A nanobody against a Mesorhizobium HicB family antitoxin

The starting design was a 121-residue nanobody that sat against a helix and a nearby strand of its target, a type II toxin-antitoxin system HicB family antitoxin from an unclassified Mesorhizobium.

Target sequence: MMDKTAIRLVVFKDGDHYIAQALEVDIAAQGDTPEEASRRLGIALNAEARDAKAEGRNLLDLGPAPETVRVLYEDRVVSREQKMVA

Starting nanobody: QVQLVESGGGLVQAGDSLRLSCAASGLPDSIDAMGWFRQAPGREREFVASIFVNVDFTYGTDSVKGRFAISRDNAKNTMYLQMNSLKPEDTAVYYCAASEVFGGDDDFDYWGQGTQVTVSS

Folding the sequences together gives this model.
Amino acid sequence: MMDKTAIRLVVFKDGDHYIAQALEVDIAAQGDTPEEASRRLGIALNAEARDAKAEGRNLLDLGPAPETVRVLYEDRVVSREQKMVA
Amino acid sequence: QVQLVESGGGLVQAGDSLRLSCAASGLPDSIDAMGWFRQAPGREREFVASIFVNVDFTYGTDSVKGRFAISRDNAKNTMYLQMNSLKPEDTAVYYCAASEVFGGDDDFDYWGQGTQVTVSS
Repeated sequence: MMDKTAIRLVVFKDGDHYIAQALEVDIAAQGDTPEEASRRLGIALNAEARDAKAEGRNLLDLGPAPETVRVLYEDRVVSREQKMVA
Repeated sequence: QVQLVESGGGLVQAGDSLRLSCAASGLPDSIDAMGWFRQAPGREREFVASIFVNVDFTYGTDSVKGRFAISRDNAKNTMYLQMNSLKPEDTAVYYCAASEVFGGDDDFDYWGQGTQVTVSS
């Protein structure tokens, strides 16, 4: 019965790899394609959301992505998504 | 006890749609992903799609991308697979599965008995 939390996800190219980054929580993942990076980020978010729920913590307590990454959001992004987290 | 029961399979023609359902009961609170697998005669079981419990993220294998959509009704503990534009190659037994501590490994912990989907040309 918990309110869902909206978390923005951005994927950007970093050299020969792609980085998927959540903005409202500092969690990121790497992949060889944008899809793989996004999938790995989803796995990490899912695991952290599960752990936070089990421990009675707020997922957002982890803190947002660093400012330098947030600036990259507008310059190098190949995709943007928003996911609801329980 | 954990039970995963698939339904909605059947015989259809190429181009048709089907919706599979997976009714779940007895799942531990630690389940963090559910998914669909399929096995055609003489082939190994293959991953089709998964959905995460704690974030609204889904993933599907390339061969069904754009045609199949996985979804979940949390209130009913039911997972669905909407299969559109079916092809004879989609003929298989489809299995519902659930995982504790999903880490990207396709080795799921709990399995249903399967439902047959047959697509004639």

Numbering runs sequentially along each chain, without an antibody scheme. The nanobody's CDR2 loop made most of the contacts, reaching the target's helix from S38 to K53 and its C-terminal stretch from K83 to A86. D32 in CDR1 and F102 in CDR3 also met the helix. All structures and binding effects here were computed, and however plausible, none was measured.

Each variant was compared with the template, the best design up to that point. Substitutions always refer to the nanobody, and the residues they contact belong to the target.

The first variant was D56I+F57H+V101Q. D56 had hydrogen-bonded to M84 and touched K83, F57 had lain against S38, R39, G42 and K83, and V101 had grazed R50. The predicted effect was negative. I56 kept the backbone bond to M84 and reached K4, while Q101 still only grazed R50. H57 hydrogen-bonded to K83 but left the helix, suggesting that a smaller, polar ring bridged helix and strand less well.

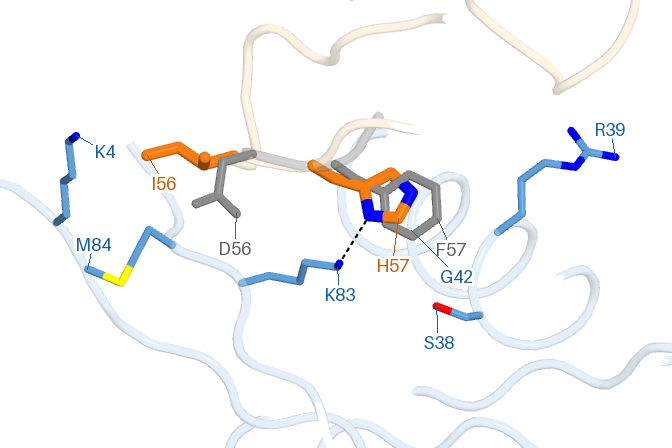
F57H and D56I near target K4, S38, R39, G42, K83 and M84, with old side chains gray, new ones orange and target residues blue. The close-ups each come from a single predicted structure, whose polar contacts are dashed; the text goes by what most predictions agree on, which may be fewer bonds.

D32E+D56M+G103V changed the aspartate that formed a salt bridge with R50 and a backbone bond to N46, the aspartate bonded to M84, and a glycine skimming I43. Computed binding went down. The nanobody moved, and although E32 kept the salt bridge, the bond to N46 disappeared. M56 only brushed K4 and M84, V103 made no lasting contact, and N54 lost its bonds to K53 and A86. This loosening along CDR2 may explain the decline.

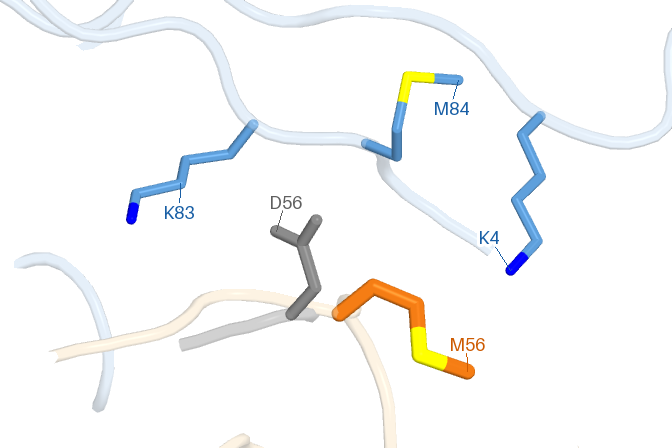
D56M beside target K4, K83 and M84.

In V55N+G103S, the valine had nestled among N46, K83 and V85, and the glycine had lain just within reach of I43. The variant ranked far lower. It could not be placed reliably on the target, so its contacts were unknown. A polar amide may have been a poor match for the valine's partly hydrophobic setting.

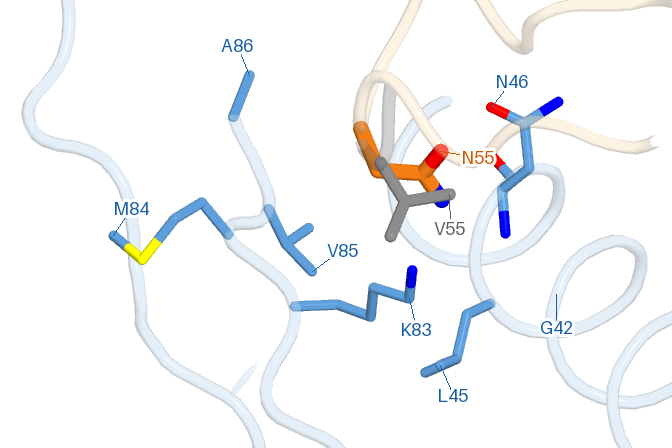
V55N, laid onto the template's pose, near target L45, N46, K83 and V85.

N54D+Y59V+G103N again altered the glycine near I43, along with N54, which hydrogen-bonded to N46, K53 and A86, and Y59, which rested on R39. The predicted effect was strongly negative, and no dependable binding arrangement emerged. An aspartate near R50 and K53 might look attractive, but it cannot donate hydrogen bonds as asparagine's amide does. The other substitutions could equally have been responsible.

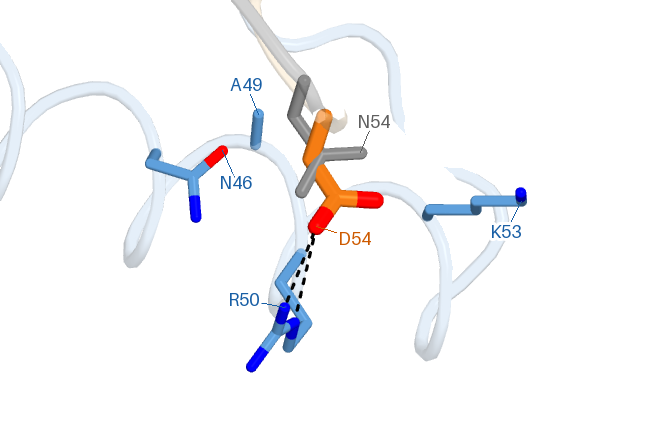
N54D near target N46, A49, R50 and K53.

N54W+V101E replaced that same asparagine, which also lay against R50, and the valine at the fringe of R50. This variant was predicted to bind more tightly and became the template. W54 gave up the side-chain hydrogen bonds, kept the backbone bonds to N46 and A86, and spread across N46, A49, R50 and K53. E101 settled against R50. Arginine and lysine have long hydrocarbon stems, and covering these with a broad ring plausibly contributed, though neither substitution was tested alone.

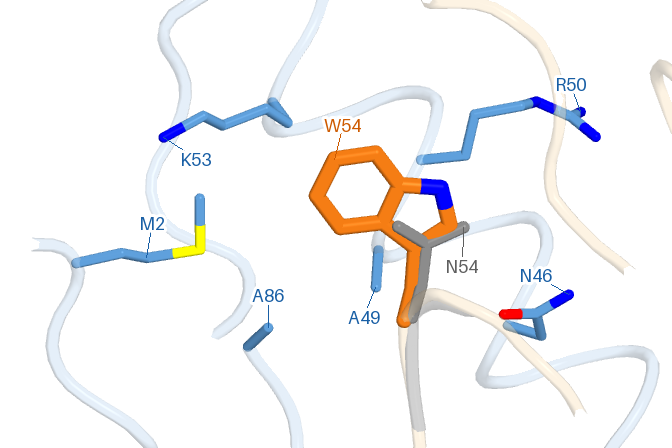
N54W among target N46, A49, R50, K53 and A86.

V55I+E101W+G103F put larger hydrophobic residues where V55 had touched N46 and V85, E101 had met R50, and G103 had skimmed I43. It ranked lower. I55 added L45 and K83, W101 stayed against R50, and F103 hardly engaged I43, while W54 lost A49. The added bulk may have nudged the tryptophan out of place.

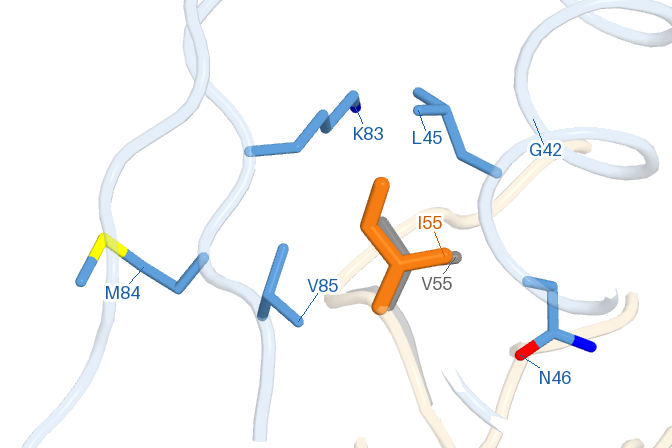
V55I among target L45, N46, K83 and V85.

F52R+Y59D+F102Y altered three aromatic residues on the helix: F52 over G42, I43 and N46, Y59 against R39, and F102 against I43. Computed binding fell sharply. R52 no longer covered G42, D59 scarcely reached R39, and Y102 had no stable partner. D32 and E101 also lost their packing against R50. Glycine leaves a flat patch on a helix, which a phenyl ring probably covers better than a flexible, charged chain.

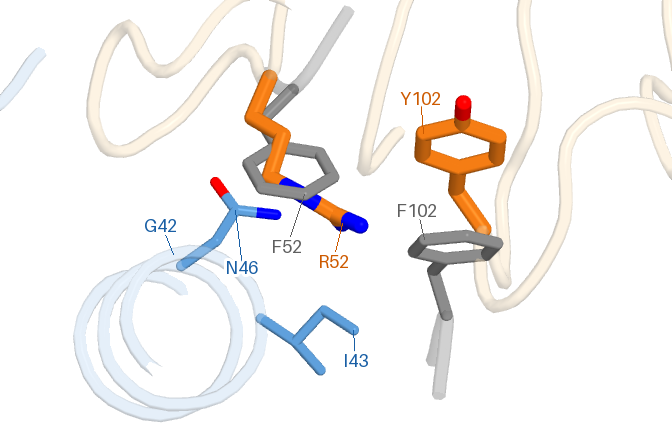
F52R and F102Y near target G42, I43 and N46.

Next came Y59Q+F102P+G104S, where the tyrosine had contacted R39, the phenylalanine I43, and the glycine, faintly, both. Together these were expected to hurt. Q59 stayed on R39, but P102 only grazed I43, S104 had no consistent contact, and E101 left R50. CDR3 seemed to have loosened with little in return.

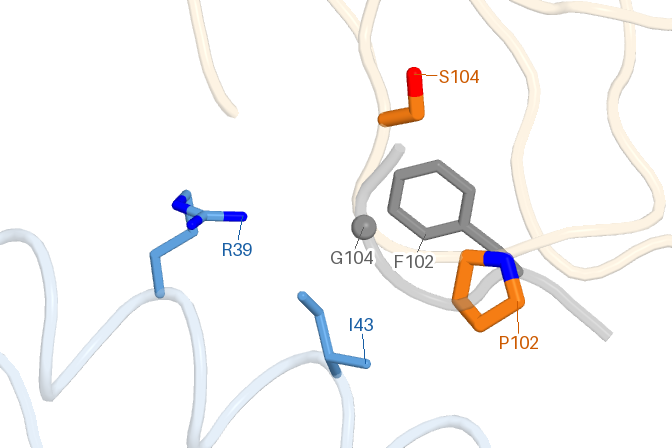
F102P and G104S near target R39 and I43.

F52V+F57Y changed the two rings flanking G42, with F52 also touching I43 and N46, and F57 touching S38 and K83. The variant was predicted to bind much more weakly, and its position on the target was uncertain. Valine may have been too short to cover the helix, or tyrosine's hydroxyl may have been hard to accommodate.

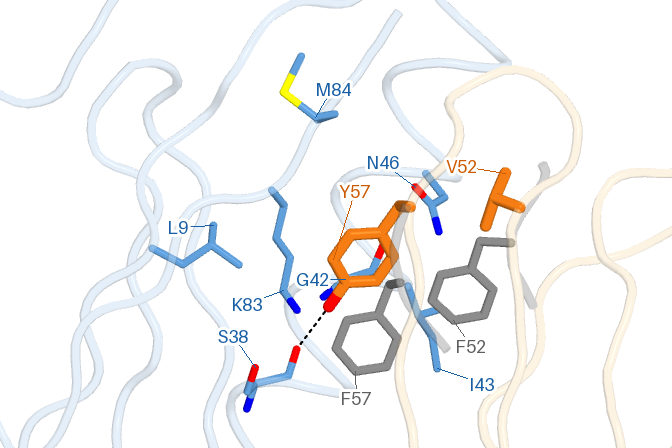
F57Y and F52V near target L9, S38, G42, I43, N46 and K83.

In F57N+Y59H+G104L, F57 had spanned S38, G42 and K83, Y59 had leaned on R39, and G104 had brushed R39 and I43. The predicted effect was negative. H59 kept R39 and L104 reached R40 and I43, but E101 lost R50. Like the earlier histidine, N57 hydrogen-bonded to K83 and abandoned the helix, again suggesting that this bond was a poor trade for the phenyl ring.

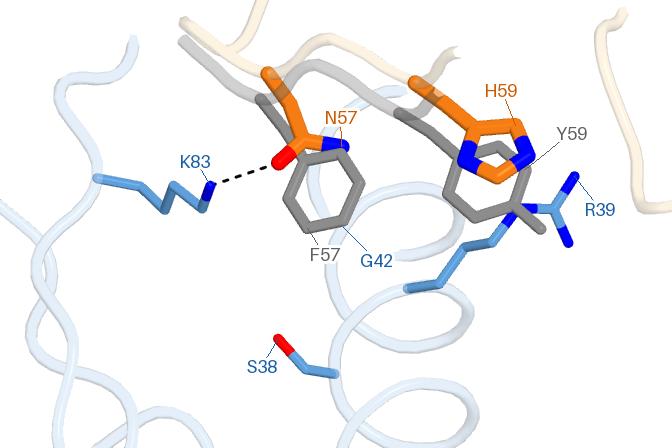
F57N and Y59H near target S38, R39, G42 and K83.

D56G+F102L+G104D replaced the aspartate bonded to M84, the ring on I43, and the glycine bordering R39 and I43. Computed binding went up, and this became the template. The nanobody settled into a different position, with G56 and L102 touching the target only lightly. D104 formed a salt bridge with R40, despite lying near the like-charged E36. V55 gained L45 and backbone bonds to N46 and A86, while W54 lost its bond to A86. Glycine's flexibility may have let CDR2 reseat in a way that isoleucine and methionine at 56 had not, though the new salt bridge could also have mattered.

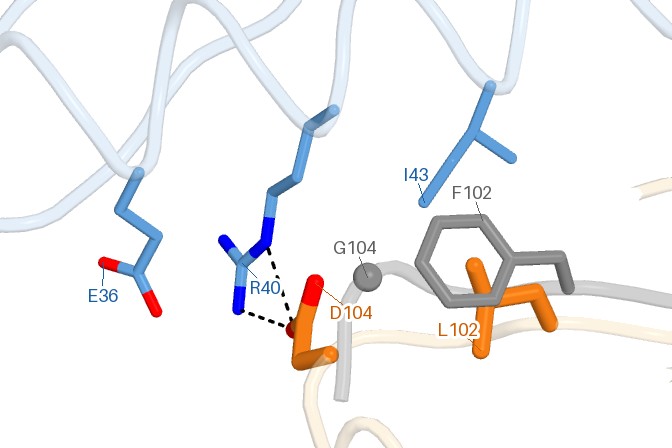
G104D and F102L near target E36, R40 and I43, with the previous binder laid onto the new pose.

D29Q+W54S+V55P involved an aspartate at the edge of R50, the tryptophan covering N46, A49, R50 and K53, and the valine now bonded to N46 and A86. It ranked far lower and yielded no trustworthy placement. Serine offers little of tryptophan's surface, and proline lacks a backbone NH to donate, so either could have undone the tip of CDR2.

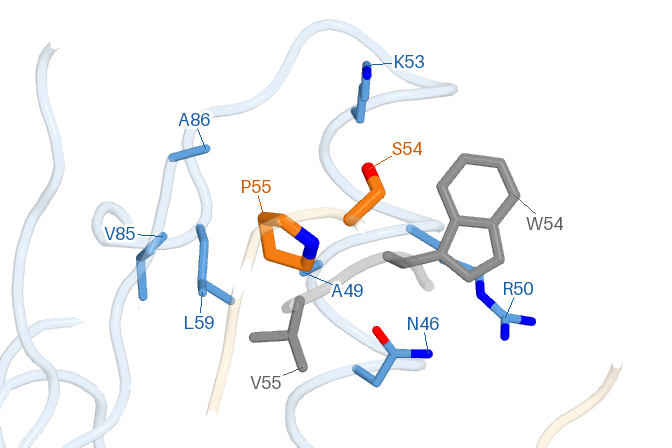
V55P and W54S near target N46, A49, R50, K53 and A86.

With F52T+V55K+Y59F, the residues replaced were F52 over G42, I43 and N46, V55 against L45 and N46, and Y59, which now met K83. The variant was expected to hurt binding badly, and the model could not settle on a complex. Threonine probably left the helix exposed, while lysine would have brought charge next to hydrophobic L45.

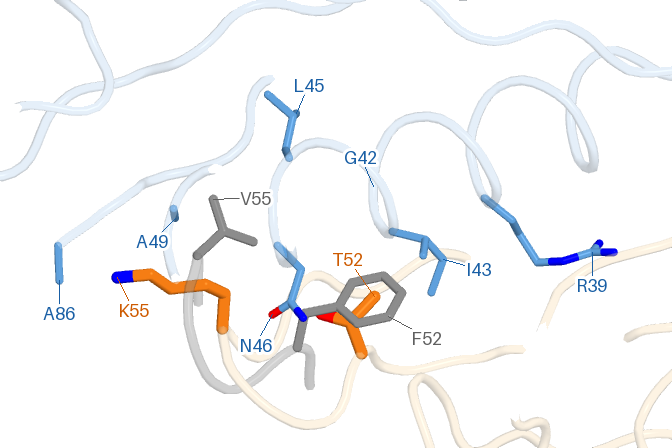
V55K and F52T near target G42, I43, L45, N46 and A86.

D32E+D105P+D106N changed three aspartates: D32 had a backbone bond to N46, D105 had no regular partner, and D106 had grazed R39. The predicted effect was positive, making this the template. E32 hydrogen-bonded to N46 and formed a salt bridge with R50. P105 rested against R39, while N106 stayed clear. L102 gained a backbone bond to R39 and firmer contact with I43, and F57 gained G42, although D104 lost its salt bridge and its proximity to E36. Proline may have steadied CDR3. D32E had earlier been part of a lower-ranked variant, so any benefit from its longer reach seemed to depend on context.

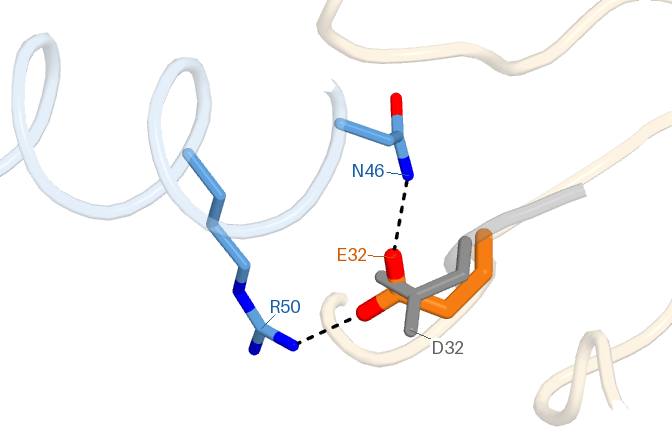
D32E beside target N46 and R50.

E32L+V53N+F57Q replaced the glutamate bonded to N46 and R50, a valine just touching N46, and F57, by now enclosed by I7, L9, G42, L45, K83 and M84. Computed binding dropped steeply, leaving no reliable arrangement to inspect. Leucine cannot form a salt bridge, and glutamine would likely suit that largely hydrophobic pocket poorly.

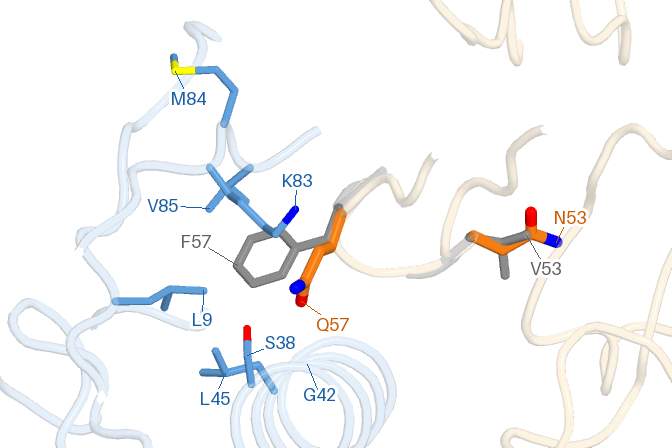
F57Q and V53N, laid onto the template's pose, near target L9, G42, L45, K83 and M84.

F52A+W54F+F57L shrank three side chains while keeping them hydrophobic. F52 had covered R39, G42, I43 and N46, W54 had extended from N46 to K53, and F57 had filled the pocket between helix and strands. The variant was predicted to bind far more weakly. A52 retained only N46, F54 fell short of K53, and L57 withdrew to K83 and V85. Size and shape apparently mattered as well as hydrophobicity.

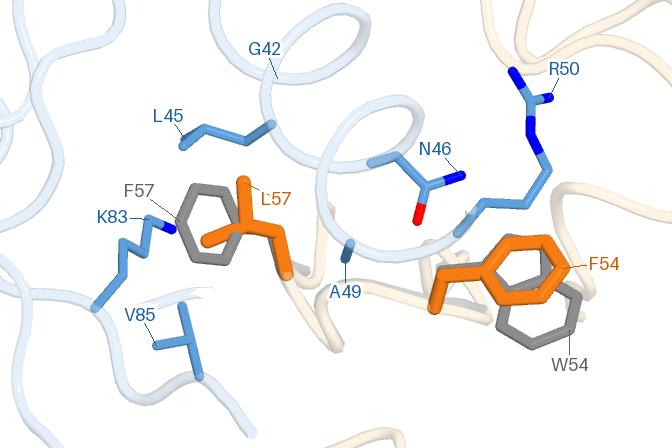
F57L and W54F near target G42, L45, N46, R50, K83 and V85.

The best design overall carried D32E+N54W+D56G+V101E+F102L+G104D+D105P+D106N. It ranked far higher than the start, with a confidently predicted interface.

Final nanobody: QVQLVESGGGLVQAGDSLRLSCAASGLPDSIEAMGWFRQAPGREREFVASIFVWVGFTYGTDSVKGRFAISRDNAKNTMYLQMNSLKPEDTAVYYCAASEELGDPNDFDYWGQGTQVTVSS

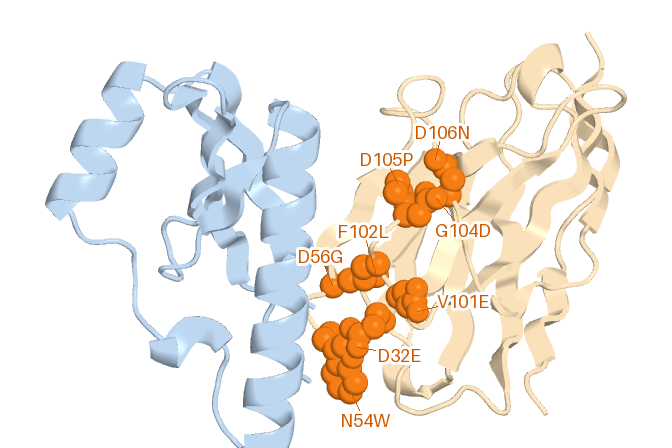
The whole final complex, with the target pale blue, the nanobody pale orange and side chains that differ from the start as orange spheres.

For this target, the predictions favored a hydrophobic CDR2 centered on three large rings: F52 over the helix at G42 and I43, W54 across A49, R50 and K53, and F57 in the pocket by I7, L9 and L45. Compact V55 sat against L45, with its backbone bonded to N46 and A86, and glycine was tolerated at 56. Around this core, the favored design had an acidic residue at 32 facing R50, T58 and Y59 against K83, and L102 and P105 along R39 and I43.

The predictions argued against smaller or more polar residues at 52 and 57, and against polar residues or proline at 55. Every variant that replaced Y59 or G103 also ranked lower. Since substitutions always came in groups, these preferences remained inferences, best supported at 52, 55 and 57, where repeated outcomes agreed with the modelled contacts.